Mutations in an antibody Fv directed at Rpo11

A lysine-rich surface poses an awkward chemical problem: each lysine ends in a well-hydrated positive charge but carries it on a flexible hydrocarbon stem, and a binder has to accommodate both. The site considered here, on DNA-directed RNA polymerase subunit Rpo11 from a Candidatus Woesearchaeota archaeon, mixes such lysines with polar loop residues and small aliphatic groups on a helix. Every structure and binding outcome below is computed, and none comes from measurement.

Target sequence: MEIRFIEDKKNSVTFEIEGVSHGFCNLLKEELVNDKNVKLATYRIDHPLVGVPRMKVEATDAKAVVKKAIKSLKKQVESFKTEAKKVK

Starting Fv: VH: EVQLVESGGGLVQPGGSLRLSCAASGFTFSDYWLDWVRQAPGKGLEWVADVNPNNGRKIYNQRFKGRFTLSVDRSKNTLYLQMNSLRAEDTAVYYCARGGDNNKYSAYWGQGTLVTVSS VL: DIQMTQSPSSLSASVGDRVTITCKASQDIESFLAWYQQKPGKAPKLLIYSADDLHTGVPSRFSGSGSGTDFTLTISSLQPEDFATYYCQQYYSNETTFGQGTKVEIK

Co-folded model of the target and the binder:
């Protein structure tokens, strides 16, 4: 997975996410839209067969809310792993 | 030019109800989160609830669960706080506040309206 | 629920002093912190957002610093009009919380 910023302004970022599914992009988008500090979070794929997902995020500190969303997703995964230790 | 004017405060008995109003002007009402924040006499600030008037999303402080309800009238640019089952500890100045551009901190505040819950 | 703890609860200082107020979060809030000034009988006024960004119209003697859990508001040269109570606020979570306040008294 690789993130490449195309637009990098304080209040608006646009970046591409290589090596991820639409499912992951939807998870990230849903995390962002749930955050009250995010004005806009959308993604699209320029070419349906070969395009890389491109996400646009608007907020007062756009990179900060993206980093926060990624941290939140990581915490959810770690919480799920803890519950999975109750195997059997 | 951003103005927030609270009203509807007053004296109410324990167990009673009261509806506060916040009339907003000087900005596009649906573009910003709007908050209620309260301050008991001599005490600090306590966030009560907020709403995004664009999509109607409301978030409440769990401490007030089930007793306080937000609503908006976009035709009047007015935010309401319905307070039910009031208790003495709800005595406070209630402020209406507006967020900053695309943000959750409170950039603009009204003058406050006093709610006194007393027998 | 993210608790915000301010230190000190109150302080007295002279005009011209450098004043420092701290705010500690119970968990990592990155830079999602605001500072407010409130004078008696008045509504709070936003000073700083994003931990270190000065709100429009706020004098440059006010500055903020910190990230994560430890934050600082500094008044580089205290003025008579800076007598007030100061609050920090985290807006990292959707349920925002304030610190308990720090009262600054002018000697």
């Amino acid at each position: 997975m690789e993130i490449r910023f195309i637009e990098d302004k304080k209040n608006s970022v646009t970046f591409e996410i290589e090596g991820v599914s639409h499912g992951f992009c939807n998870l990230l988008k849903e995390e962002l839209v749930n955050d009250k500090n995010v004005k806009l979070a959308t993604y699209r794929i320029d070419h349906p067969l070969v395009g890389v997902p491109r996400m646009k995020v608007e907020a007062t500190d756009a990179k900060a809310v993206v980093k926060k969303a990624i941290k939140s997703l990581k915490k959810q995964v770690e919480s799920f792993k803890t519950e999975a230790k109750k195997v059997k | 030019e951003v103005q927030l004017v609270e009203s509807g405060g007053g004296l109410v008995q324990p167990g009673g109800s009261l509806r506060l109003s916040c009339a907003a002007s000087g900005f596009t009402f649906s573009d910003y989160w709007l908050d209620w924040v309260r301050q008991a006499p001599g005490k600090g600030l306590e966030w009560v609830a907020d709403v995004n008037p664009n999509n109607g999303r409301k978030i409440y402080n769990q401490r007030f669960k089930g007793r306080f309800t937000l609503s908006v009238d976009r035709s009047k640019n007015t935010l309401y706080l319905q307070m039910n089952s009031l208790r003495a500890e709800d005595t406070a100045v209630y402020y209406c506040a507006r967020g900053g551009d695309n943000n959750k901190y409170s950039a603009y505040w009204g003058q406050g309206t006093l709610v006194t819950v007393s027998s | 629920d993210i608790q915000m703890t301010q230190s000190p609860s109150s302080l007295s200082a002279s005009v011209g002093d450098r004043v420092t107020i701290t705010c500690k979060a119970s968990q990592d809030i990155e830079s999602f912190l605001a500072w407010y000034q409130q004078k008696p009988g008045k509504a709070p006024k936003l000073l700083i957002y994003s931990a270190d960004d000065l709100h429009t119209g706020v004098p440059s003697r006010f500055s903020g610093s910190g990230s994560g859990t430890d934050f600082t508001l500094t008044i580089s040269s205290l003025q008579p009009e800076d007598f007030a109570t100061y609050y920090c606020q985290q807006y990292y979570s959707n349920e925002t919380t304030f610190g308990q306040g720090t009262k600054v008294e002018i000697k």

Numbering is sequential along each chain and follows no antibody scheme. Binder residues are marked VH or VL, and unmarked residues belong to the target. Each mutant is made from, and compared with, the parent sequence, meaning the best design so far.

(1) VH I59W and VH N102S alter CDR-H2 and CDR-H3, where the isoleucine rests against Lys36 and the asparagine against Lys39 and Ala59. The mutant is predicted to bind neither more strongly nor more weakly than the parent sequence, which is retained. The tryptophan touches Asn34 as well as Lys36, and the serine hydrogen-bonds to Thr60. Losses elsewhere, including the bond from VH Arg57 to the Asn34 backbone, may offset these gains.

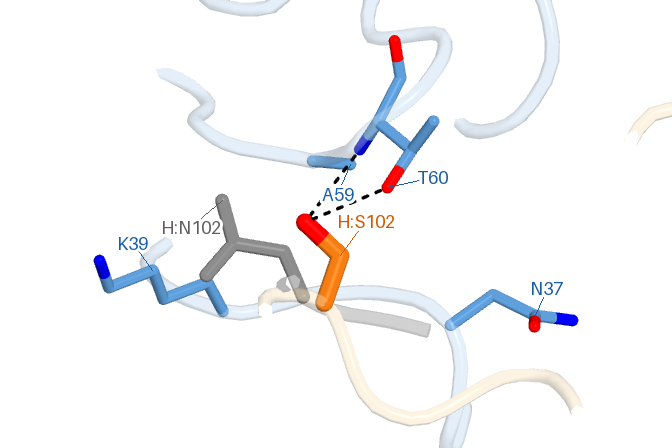
VH N102S is shown with the old side chain in gray, the new one in orange, and target Asn37, Lys39, Ala59 and Thr60 in blue. Each close-up shows one of several predicted models, with close polar atoms joined by dashes; the description keeps to bonds found in a majority of the models.

(2) VH K104R replaces a CDR-H3 lysine that lies against Lys36 and Asn37, close to the like charge of the former and hydrogen-bonded through its backbone to the latter. Should this mutation be made, recognition of the target is expected to continue unaltered, and the parent sequence stays. Arginine keeps the packing and bonds to the Lys36 backbone, but the bond to Asn37 disappears, suggesting a roughly even exchange.

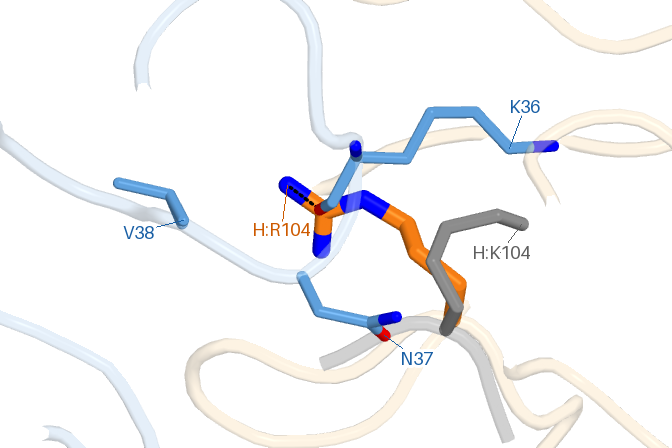
VH K104R is shown with target Lys36, Asn37 and Val38.

(3) VH N103D and VL Y92D replace a CDR-H3 asparagine that hydrogen-bonds to Thr60 and a CDR-L3 tyrosine that meets Lys68 through packing and a backbone hydrogen bond. Once both are made, the predicted interaction is severely undermined, and the pair is discarded. The mutant cannot be placed reliably on the target. Loss of the aromatic ring is a plausible cause, but the effects of the two mutations cannot be separated.

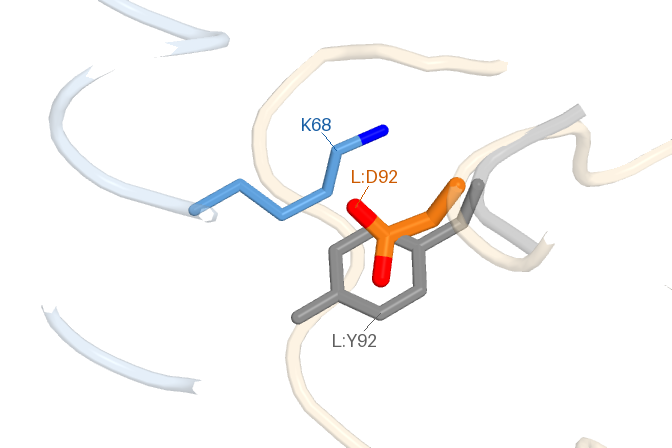
VL Y92D is shown with target Lys68.

(4) VL Y92R changes only the tyrosine that lies against Lys68. This mutation is expected to weaken the complex greatly and is not kept. No dependable binding geometry emerges. Arginine could repel Lys68, but since the mutant with aspartate here also fares badly, the simpler inference is that this position needs an uncharged ring along the lysine stem.

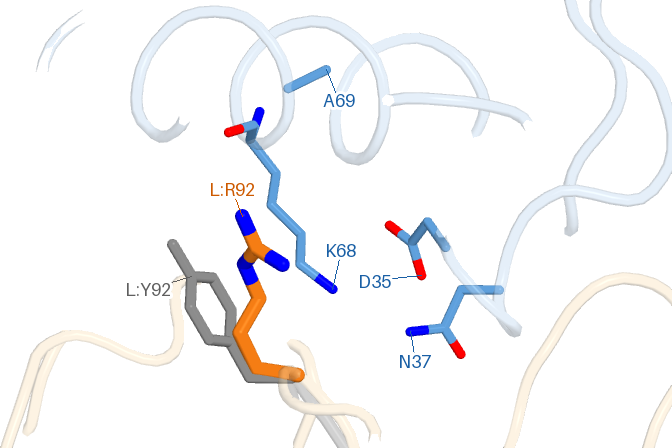
VL Y92R is overlaid on the parent pose, with target Asp35, Asn37, Lys68 and Ala69.

(5) VH I59N puts a small amide in place of the isoleucine touching Lys36. Predicted binding strength seems lower than for the parent sequence, which stands. The model is too uncertain to assign new contacts. Because tryptophan is tolerated here in mutant 1, the position probably calls for nonpolar surface beside Lys36 more than for one particular shape.

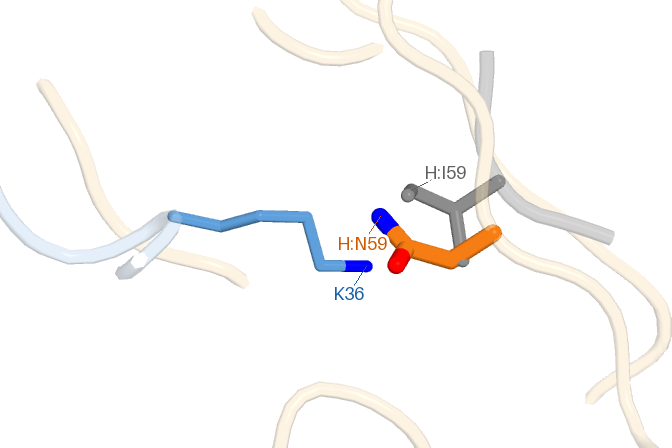
VH I59N is shown with target Lys36.

(6) VL F32L replaces a CDR-L1 ring that contacts Asn37, Ala64, Val65 and Lys68. Applied to this binder, it is predicted to be neutral for binding and is not adopted. Leucine reaches only Ala64, but VL Glu30 now touches Ala64 too and VL Ser31 hydrogen-bonds to Asp61. These neighbors may compensate for the smaller side chain.

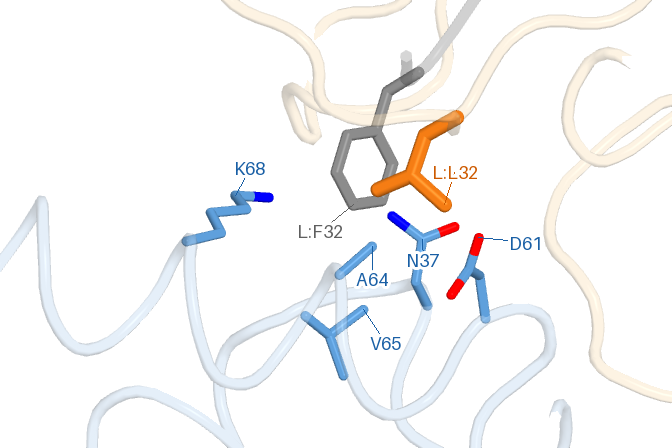
VL F32L is shown with target Asn37, Asp61, Ala64, Val65 and Lys68.

(7) VL S50G removes a CDR-L2 side chain that only grazes Thr60. Built from the parent sequence, the mutant is modelled as neither a stronger nor a weaker binder and is set aside. Glycine makes no persistent contact, and the framework residue VL Tyr49 also parts from Thr60. Both lost contacts appear to matter little.

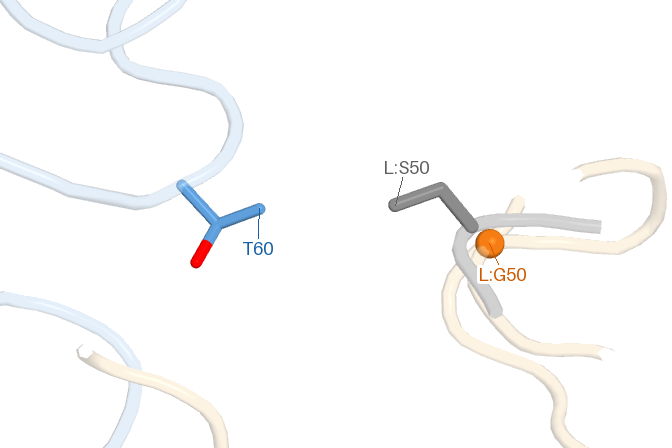
VL S50G is shown with target Thr60.

(8) VL E30D shortens a CDR-L1 glutamate that leans against Lys68 without forming a salt bridge. With this mutation, recognition of the target is predicted to improve, and the mutant becomes the parent sequence. The aspartate forms a salt bridge with Lys67, while packing of VL Tyr49 against Thr60 and of VL Tyr91 against Asn37 is lost. As the charge is unchanged, the gain probably comes from better placement of the carboxylate.

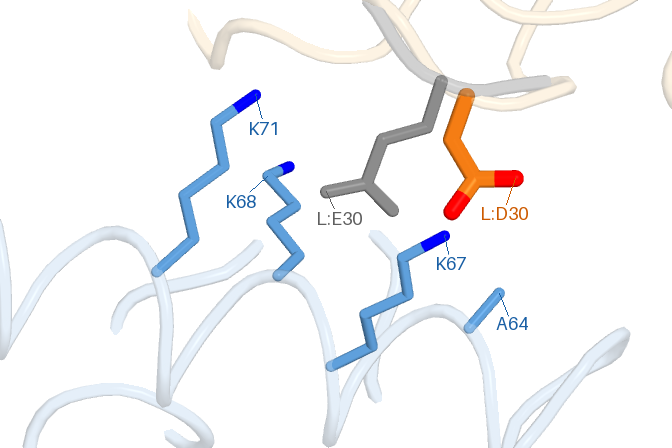
VL E30D is shown with target Ala64, Lys67, Lys68 and Lys71.

(9) VH N103L replaces an asparagine that, in the new parent sequence, both touches Thr60 and hydrogen-bonds to it. Once it is made, the computed interaction is preserved, and the parent sequence is unchanged. Leucine keeps the packing without the bond, and VH Arg57 loses a hydrogen bond to Asn34. A polar group at VH 103 thus seems dispensable.

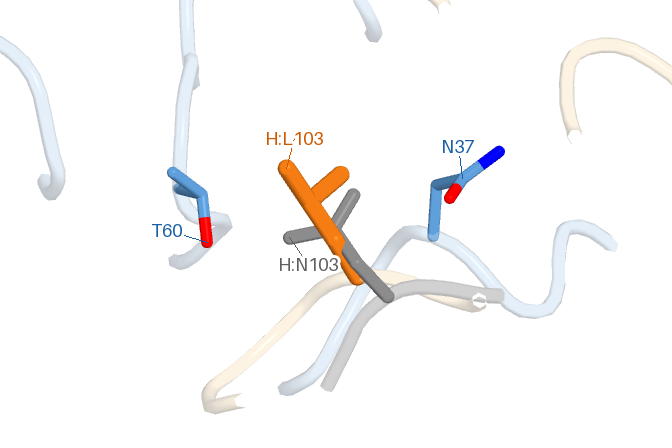
VH N103L is shown with target Asn37 and Thr60.

(10) VL N94D alters a CDR-L3 asparagine that hydrogen-bonds to the backbones of Asn34 and Lys36, and also engages Lys36 through packing and its own backbone. The mutation is expected to weaken the complex and is dropped. Aspartate merely brushes Lys36, and VH Arg57 loses a bond to Asn34, although VL Ser31 and VL Tyr91 gain contacts. An amide can donate hydrogen bonds to backbone carbonyls whereas a carboxylate cannot, which likely outweighs any attraction to the lysine.

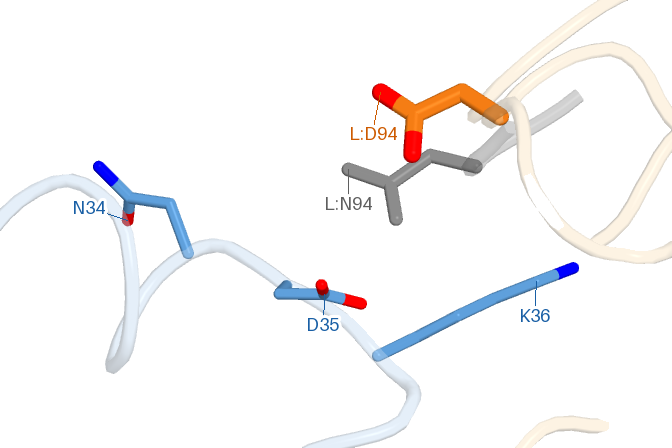
VL N94D is shown with target Asn34, Asp35 and Lys36.

(11) VH G99P and VH K104R both fall in CDR-H3, where the glycine has no lasting target contact and the lysine adjoins Lys36 and bonds through its backbone to Asn37. Predicted binding strength seems higher than for the parent sequence, so both are carried forward. Proline likewise makes no lasting contact, while arginine lies against Lys36 and Asn37, still near a like charge. These contacts do not readily explain the gain. VH K104R alone is neutral in an earlier background, so proline may help by stiffening the loop, but it is not tested separately.

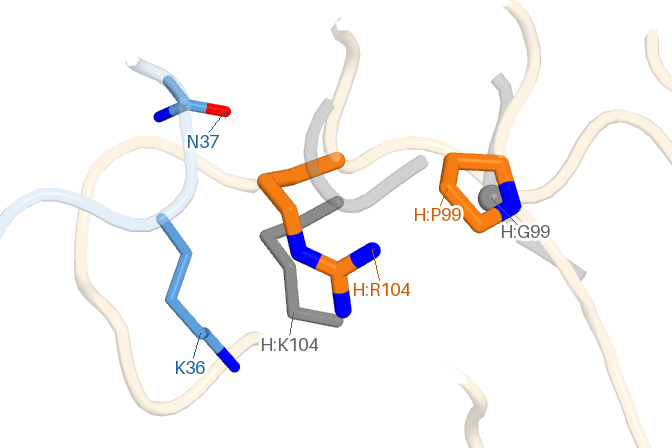
VH G99P and VH K104R are shown with target Lys36 and Asn37.

(12) VH R57Y replaces a CDR-H2 arginine that rests on Asn34 and hydrogen-bonds to both its side chain and its backbone. In this binder, the mutation is predicted to be detrimental to binding and is rejected. Tyrosine holds no stable contact with the target. Its rigid ring presumably cannot reproduce the flexible reach and multiple donors of arginine.

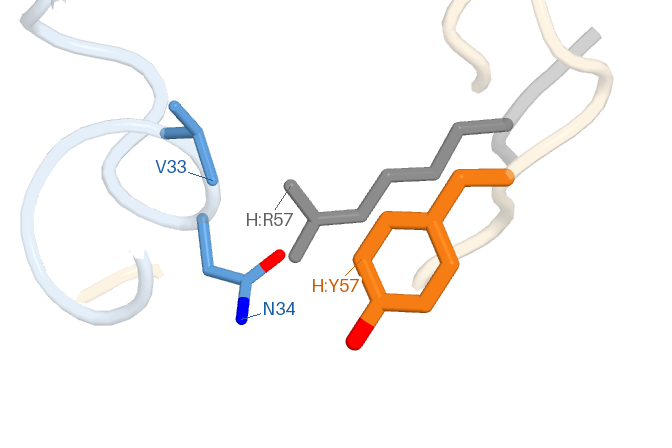
VH R57Y is shown with target Val33 and Asn34.

(13) VH N102R replaces an asparagine that touches Lys39 and Ala59 and now also hydrogen-bonds to Thr60. Toward the target, the mutant is computed to be neither stronger nor weaker, and it is not retained. Arginine gives up the Thr60 bonds and extends its packing to Asn11. Together with the serine in mutant 1, this suggests a permissive position.

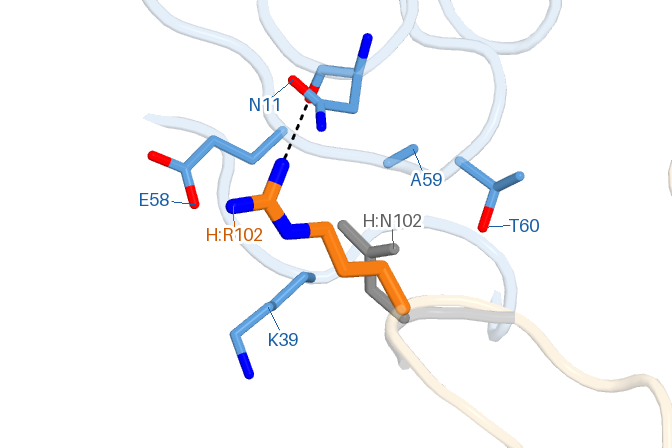
VH N102R is shown with target Asn11, Lys39, Glu58, Ala59 and Thr60.

(14) VL Y91G removes the ring from a CDR-L3 residue whose only contact in the parent sequence is a backbone hydrogen bond to Asn37. Should it be made, recognition is expected to improve, and this mutant becomes the parent sequence. Glycine keeps that bond. VH Asp35 gains a salt bridge with Lys36, and the backbones of VH Asp101 and VH Arg104 bond to Lys39 and Thr60, respectively, while the VL Asn94 backbone loses its bond to Lys36. Removing the ring may give the VH loops room to settle against the target.

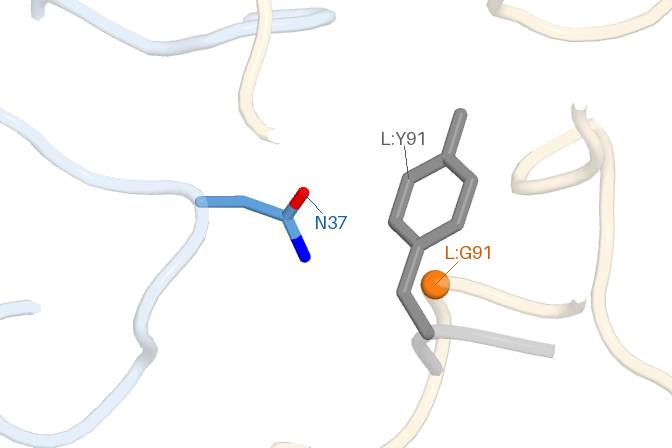
VL Y91G is shown with target Asn37.

(15) VH D101E and VL S50G alter the CDR-H3 aspartate whose backbone bonds to Lys39 and the serine that lightly touches Thr60 and Asp61. With both made, the modelled interaction remains as in the parent sequence, and neither is adopted. Glutamate only skims Lys39, and glycine has no regular contact. VH Asn102 gains bonds to Lys39 and Thr60, perhaps balancing losses that include the salt bridge from VH Asp35 to Lys36.

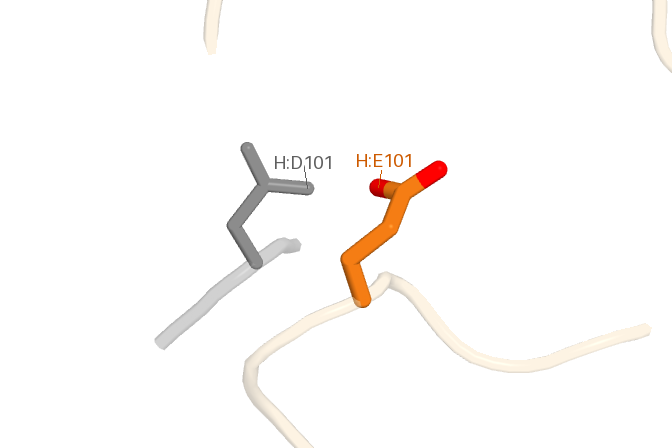
VH D101E is shown, with no target residue near enough to be drawn.

The best design overall is mutant 14, which carries VH G99P, VH K104R, VL E30D and VL Y91G. It is predicted to bind far better than the starting Fv, although confidence in its modelled interface is moderate.

Final Fv: VH: EVQLVESGGGLVQPGGSLRLSCAASGFTFSDYWLDWVRQAPGKGLEWVADVNPNNGRKIYNQRFKGRFTLSVDRSKNTLYLQMNSLRAEDTAVYYCARPGDNNRYSAYWGQGTLVTVSS VL: DIQMTQSPSSLSASVGDRVTITCKASQDIDSFLAWYQQKPGKAPKLLIYSADDLHTGVPSRFSGSGSGTDFTLTISSLQPEDFATYYCQQGYSNETTFGQGTKVEIK

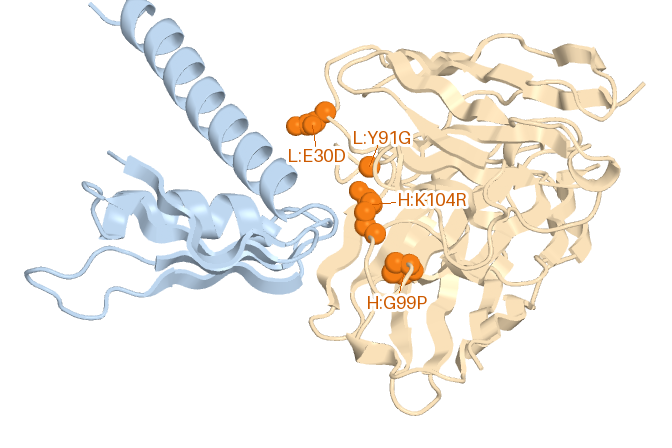
The whole final complex shows the target in pale blue and the binder in pale orange, with side chains that differ from the start as orange spheres.

The predictions favor a binder that meets the target's lysines with well-placed carboxylates at their tips and nonpolar surface along their stems. Lys36 pairs with VH Asp35 and VH Asp50 and rests against VH Trp33, while VL Asp28, VL Asp30 and VL Asp53 pair with Lys71, Lys67 and Lys10, respectively. Of these positions only VL 30 is varied, and there aspartate is preferred to glutamate. The models also favor tyrosine at VL 92 beside Lys68, a hydrophobic residue at VH 59, and the hydrogen-bond donors VH Arg57 and VL Asn94 facing the backbone around Asn34. Glycine at VL 91 and the pairing of VH Pro99 with VH Arg104 are favored too, possibly for loop fit, whereas VH 102, VH 103, VL 32 and VL 50 tolerate some change. The predictions argue against a charge at VL 92, a small polar residue at VH 59, a tyrosine at VH 57, and an acid in place of the amide at VL 94, even on so positive a surface.